Side-chain substitutions in a minibinder against chorismate mutase

The target was chorismate mutase from Actinomycetes: MQIADKVAAAKFGTTQPIDDPVREQQILNDVAAKAAGLGLDPATTVRFFRDQIEANKVVQRGLYARWTAHPEEQPTVRPDLATEVRPIIDRLNAGLLDQFAATVAVRASHTCDLRLVITTRVVDLRRHLDRLHQRALVEAVQSVCG

The starting minibinder was: MSKKEKKEELEEERDLKRLYYIKVGIAFGNAIIGLAIAGDLKELKEVIKMAKKFLKEMKKEMKEIEKKLAKL

Structure prediction before any mutation:
Amino acid sequence: MQIADKVAAAKFGTTQPIDDPVREQQILNDVAAKAAGLGLDPATTVRFFRDQIEANKVVQRGLYARWTAHPEEQPTVRPDLATEVRPIIDRLNAGLLDQFAATVAVRASHTCDLRLVITTRVVDLRRHLDRLHQRALVEAVQSVCG
Amino acid sequence: MSKKEKKEELEEERDLKRLYYIKVGIAFGNAIIGLAIAGDLKELKEVIKMAKKFLKEMKKEMKEIEKKLAKL
């Protein structure tokens, strides 16, 4: 019984690392190479995608806090990230890079923040997000202008 | 409205749509990763479906604007 409890605790503490610097660096290296091929400044583009990674960590920290308080809410089945998630993330990131390259002047404009507010044709993603995801989104958008 | 003014209006529309696509693309990416880690498979599948639709609509809308600009 103590062995089973120790195995469960070890799995909880090690099964979902928030920081994954090897994987994070691989993502940022790929972003830097693609940015250079698009004529973007790799350092600025890497900073933008670093901010996206950090926003996702806000969600992860909130989930770990939730599961610490309510261990019964921990998921028992998780998707295969490589086959179910990564293809759509790669498509979204490719689209983001294309738009980043096409908007250098607009994003540098002093009116960029106002224009972001004016863009009102938002898919109603809010009904699929809880407050933790919404907070992470606010932080993630802060680096679009600049 | 002059041809120059029509072009400037379309270019502003294009800029706003591009910023919109950046904003919404960020939202989809964050939501998908967060839902996947949370193990919320039902919502994850729904949001992935929405993201695929968004990418198709983005491609279509940008093509239409560029076609209009090419005529001016």

All structures and binding effects here are computed estimates that have yet to be tested experimentally.

G25M/G29I, in the binder's first helix, was predicted to be beneficial. Both glycines had only grazed the target surface around L92. M25 now lay against target L92, G95, L96 and Q99, and I29 against L92. Filling space over this hydrophobic patch probably helped, as may replacing glycines within a helix, though neither substitution was tested alone. This variant became the parent sequence.

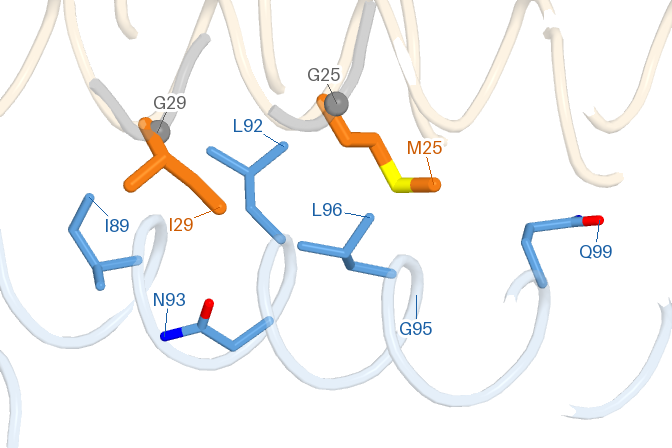
G25M/G29I beside target I89, L92, L96 and Q99, with old side chains gray, new ones orange and target residues blue. These views use one predicted model apiece and draw its polar contacts as dashes; a bond that most other predictions lack is treated as absent in the text.

L19K/E46L was a far poorer predicted binder and could not be placed reliably on the target. Binder L19 had rested on target V106 and R115, while E46 scarcely reached target H128. A charge at the packed position seemed the likelier cause, and the parent sequence stood.

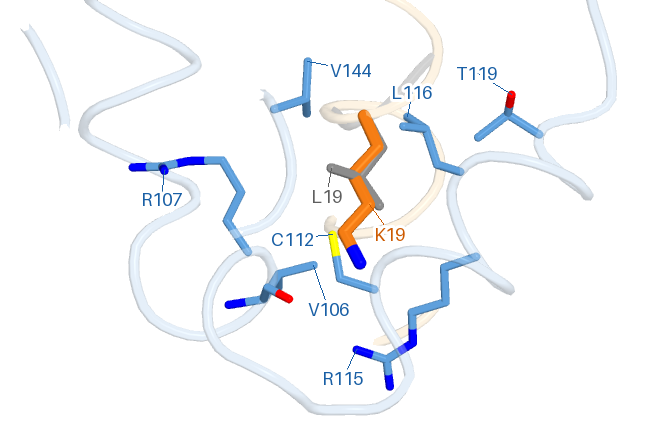
L19K, overlaid on the earlier design's pose, near target V106, R115 and L116.

V24M/M50E was predicted to be strongly beneficial and became the parent sequence. Binder M24 kept the valine's contact with target V123 and also reached R127. On the second helix, E50 exchanged methionine's packing against target H128 for a salt bridge to R127, and binder Y20 gained a hydrogen bond to target R126. The pair appeared to suit this arginine-rich edge through both packing and charge.

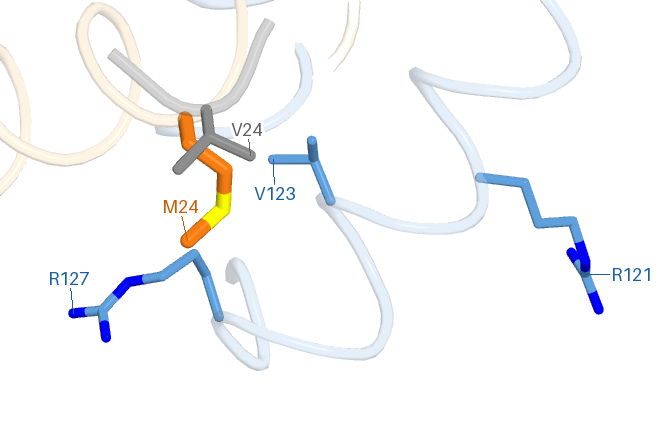
V24M beside target R121, V123 and R127.

The prediction for N30F/L55M was strongly deleterious, and it was dropped. Binder N30 had touched target V59, whereas the phenylalanine lay against A55, A136, L137 and A140. M55 kept target L92 but lost R91. Binder I26 also lost target A140, and the Y20 hydrogen bond disappeared, suggesting that the ring made its contacts by displacing the helix.

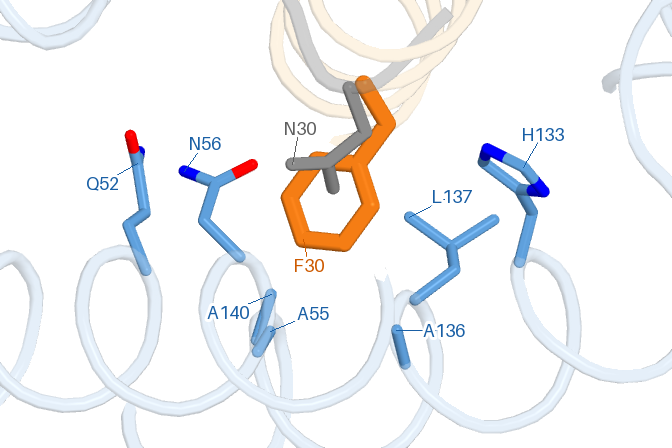
N30F among target A55, A136, L137 and A140.

A31G/V47F was predicted to be neutral and was not kept. Binder position 31 skimmed target H133 with or without its methyl group. F47 reached target L125, where valine had only brushed R127, but the added packing brought no evident advantage.

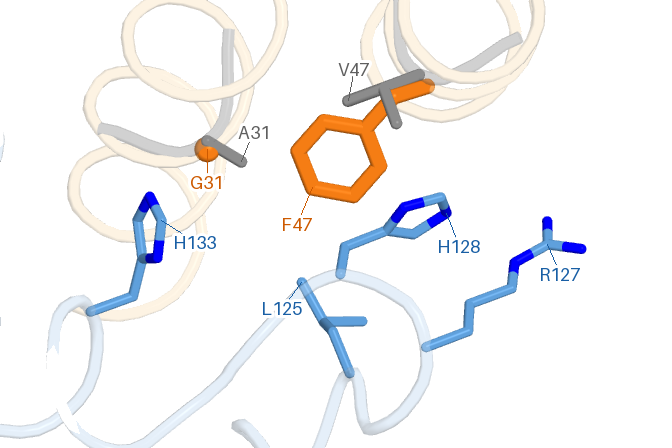
A31G/V47F near target L125, R127, H128 and H133.

K52D gave a poorer predicted binder and was discarded. The lysine, on the second helix, had made only glancing contact with target I88 and R91, and the aspartate formed a salt bridge with R91. These contacts did not explain the decline, though aspartate's low helix propensity may have contributed.

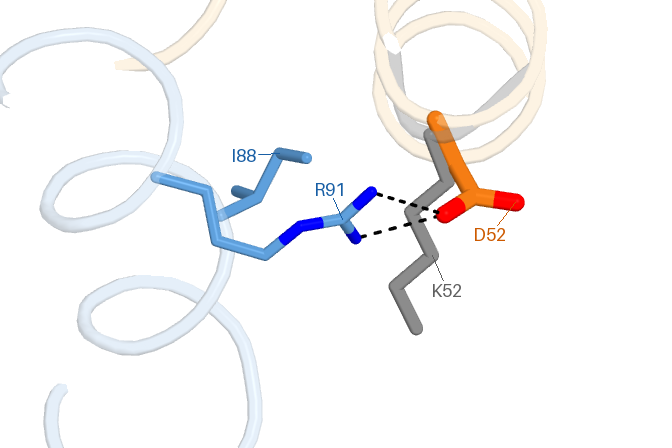
K52D beside target I88 and R91.

R18M/A38R left predicted binding about the same, and the parent sequence stayed. Binder M18 preserved the arginine's packing on target A102 and T103 but gave up its hydrogen bond to Q99. At the end of the first helix, R38 reached target L63, where alanine had hardly engaged W67 and P75. Losses and gains may have cancelled.

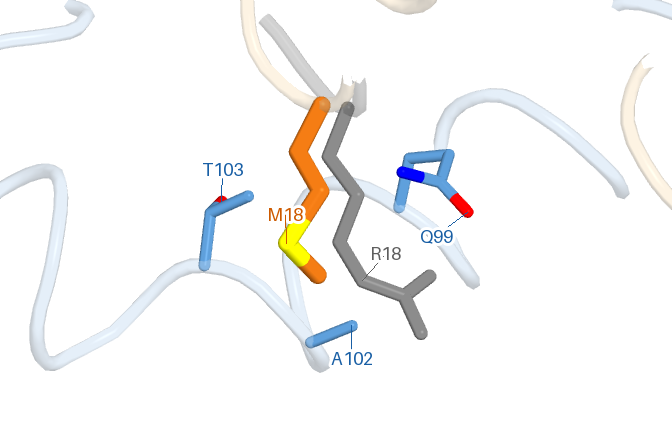
R18M beside target Q99, A102 and T103.

N30K on its own was predicted to be strongly deleterious and was rejected. In place of asparagine's contact with target V59, the lysine hydrogen-bonded to N56 and the backbone of Q52. Meanwhile binder I26, Y20 and M24 lost interactions with target Q52, R126 and R127, respectively. As with phenylalanine, a larger residue here seemed to unseat the rest of the helix.

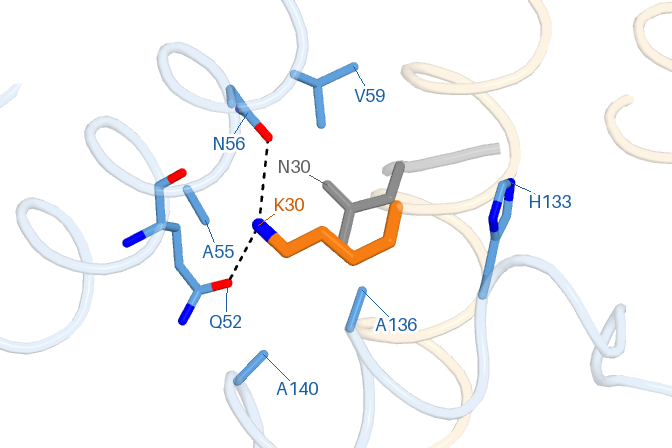
N30K among target Q52, N56 and V59.

I29F/L55F was a much poorer predicted binder than the parent sequence, which was retained. Binder I29 had spanned target I89 and L92, but F29 held only I89. F55 added target I88 to leucine's contacts, while binder I22 lost target L96 and Y20 lost its hydrogen bond. One or both rings were probably too bulky for this closely packed face.

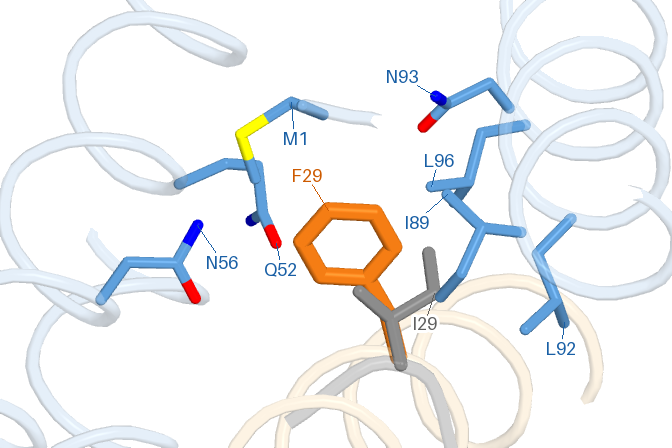
I29F near target N56, I89, L92 and L96.

Y21F/F28I came out neutral in the prediction and was not adopted. Binder F21 leaned on target Q99 as tyrosine had, so the hydroxyl looked dispensable. I28 kept target L92 and lost R127, suggesting that a smaller hydrophobic residue could serve there.

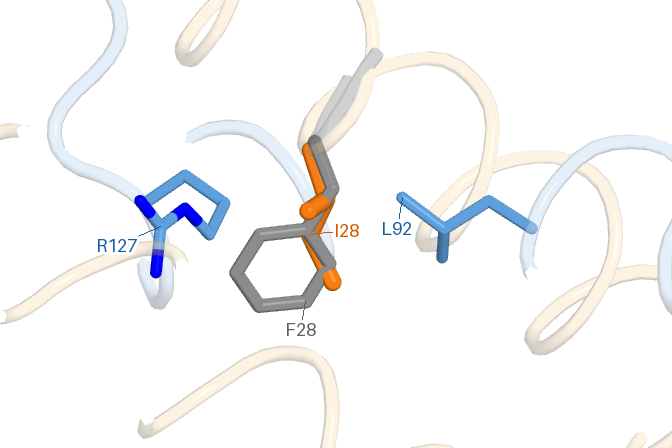
F28I beside target L92 and R127.

I26K/A36V was predicted to be highly deleterious, yielding no dependable bound model, and was abandoned. Binder I26 had occupied a largely hydrophobic pocket formed by target F48, Q52, L96, L137 and A140, and A36 had touched target F12. Burying a lysine in that pocket was the most plausible cause, although crowding by the valine could not be excluded.

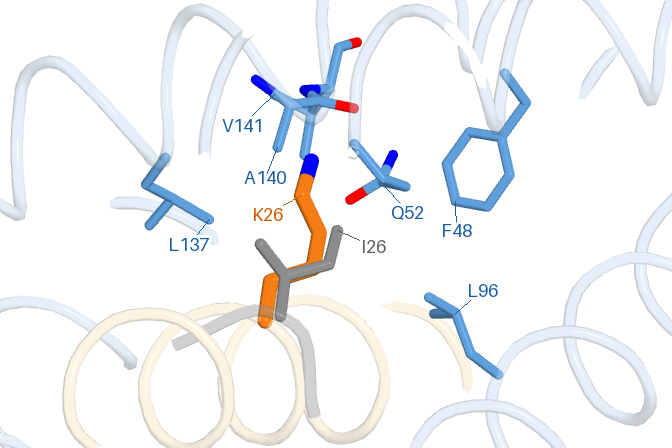
I26K, overlaid on the earlier design's pose, among target F48, L96, L137 and A140.

Y20R/E50P made a poorer predicted binder and was set aside. Binder Y20 had covered target T119, V122 and V123 while hydrogen-bonding to R126, and the arginine retained only T119. P50 gave up the salt bridge to target R127 and may have distorted the second helix. Either substitution could have loosened the hold on this basic edge.

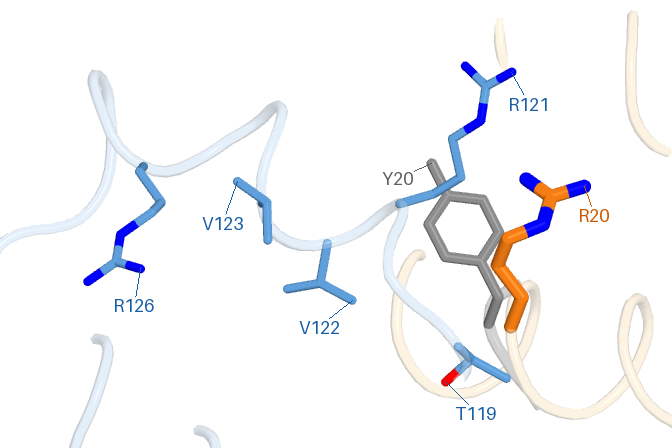
Y20R beside target T119, V122, V123 and R126.

D15Q/L55N was predicted to be deleterious and went no further. Binder Q15 touched target V106 just as aspartate had, but N55 largely withdrew from target R91 and L92, against which leucine had packed. That pointed to lost hydrophobic contact at position 55, without isolating it.

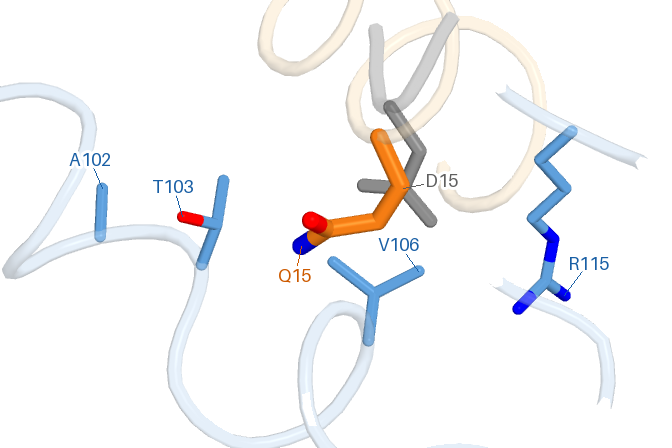
D15Q near target V106 and R115.

With R18V/I29F, the predicted effect was strongly deleterious, so the parent sequence remained. Binder V18 touched target Q99 and T103 but lacked the arginine's hydrogen bond, and F29 again lost target L92. Since losing that hydrogen bond had been tolerated in R18M/A38R, and both F29 variants fared badly, suspicion fell on the phenylalanine.

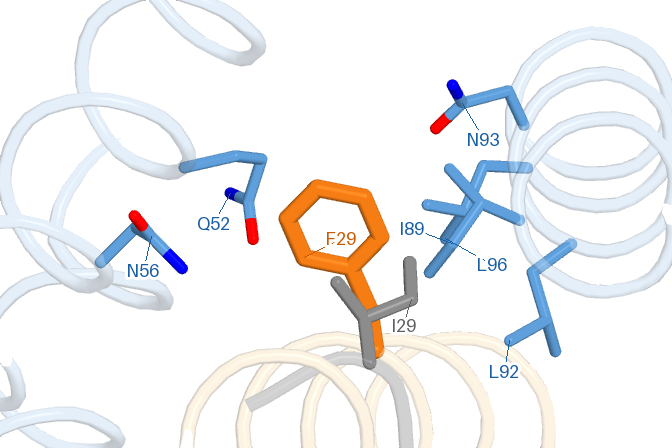
I29F among target Q52, N56, I89 and L92.

K23A was a better predicted binder and became the parent sequence. The lysine had packed against target L116, T119, T120 and V141, hydrogen-bonding to both threonines and the L116 backbone. Alanine touched only target V123, but binder D15 gained a salt bridge to target R115 and binder N30 a hydrogen bond to target N56. The lysine's bonds may not have repaid the cost of burying its charge, and a small side chain may have let the helix settle.

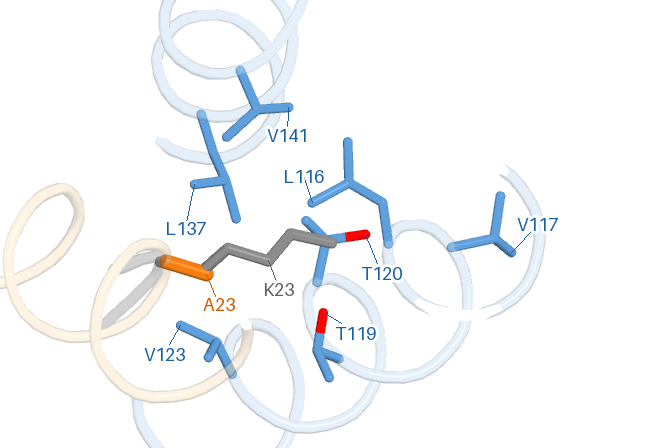
K23A among target L116, T119, T120 and V123.

G39Y/K52E was predicted to be neutral and was not carried forward. In the binder's loop, Y39 spread over target K6, P75, V77 and P79, where glycine had made little contact. However, binder L41 and L44 lost target V77 and P79, so one set of contacts apparently replaced another. E52 formed a salt bridge with target R91, which, as with D52, came without a net gain.

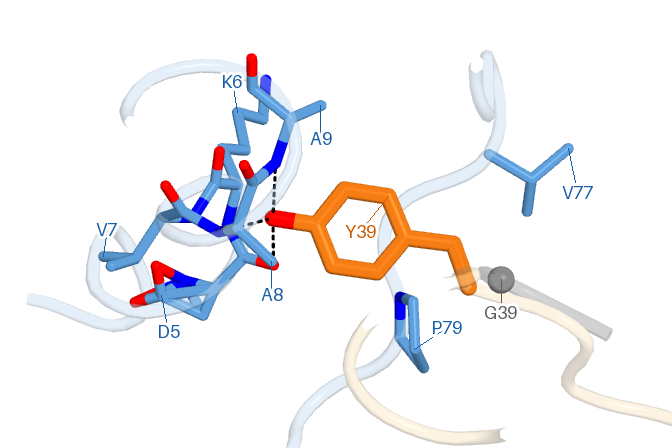
G39Y beside target K6, V77 and P79.

The best design overall, a far better predicted binder than the start and one with a confidently modelled interface, carried K23A/V24M/G25M/G29I/M50E: MSKKEKKEELEEERDLKRLYYIAMMIAFINAIIGLAIAGDLKELKEVIKEAKKFLKEMKKEMKEIEKKLAKL

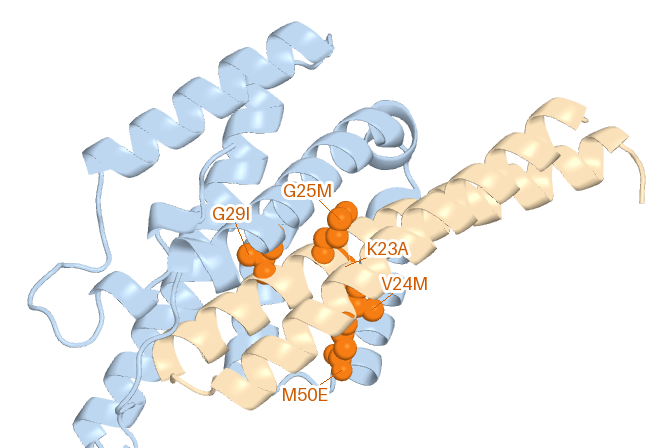
The final complex, with the target pale blue, the binder pale orange and side chains that differ from the start as orange spheres.

Taken together, the predictions favored a hydrophobic first helix, with binder I22 and I26 against target F48 and L96, M25 and I29 over target L92, and L19 on target V106. Leucine at binder position 55 supported this from the second helix, and every variant replacing it fared worse, though always alongside another substitution. At the target's basic edge, around R126 and R127, the preferred binder combination was tyrosine at 20, methionine at 24 and glutamate at 50. The Y20 hydrogen bond vanished in many of the poorer variants. Alanine was preferred to lysine at binder position 23, and the compact asparagine to larger residues at 30.

The predictions argued against lysine at binder positions 23 and 30 and aspartate at 52. Less directly, from paired substitutions, they disfavored lysine at 19 or 26, phenylalanine at 29 or 30, and arginine at 20 with proline at 50. They favored side chains that filled empty space while leaving the first helix seated, and gave little reward for extra contacts around the binder's loop.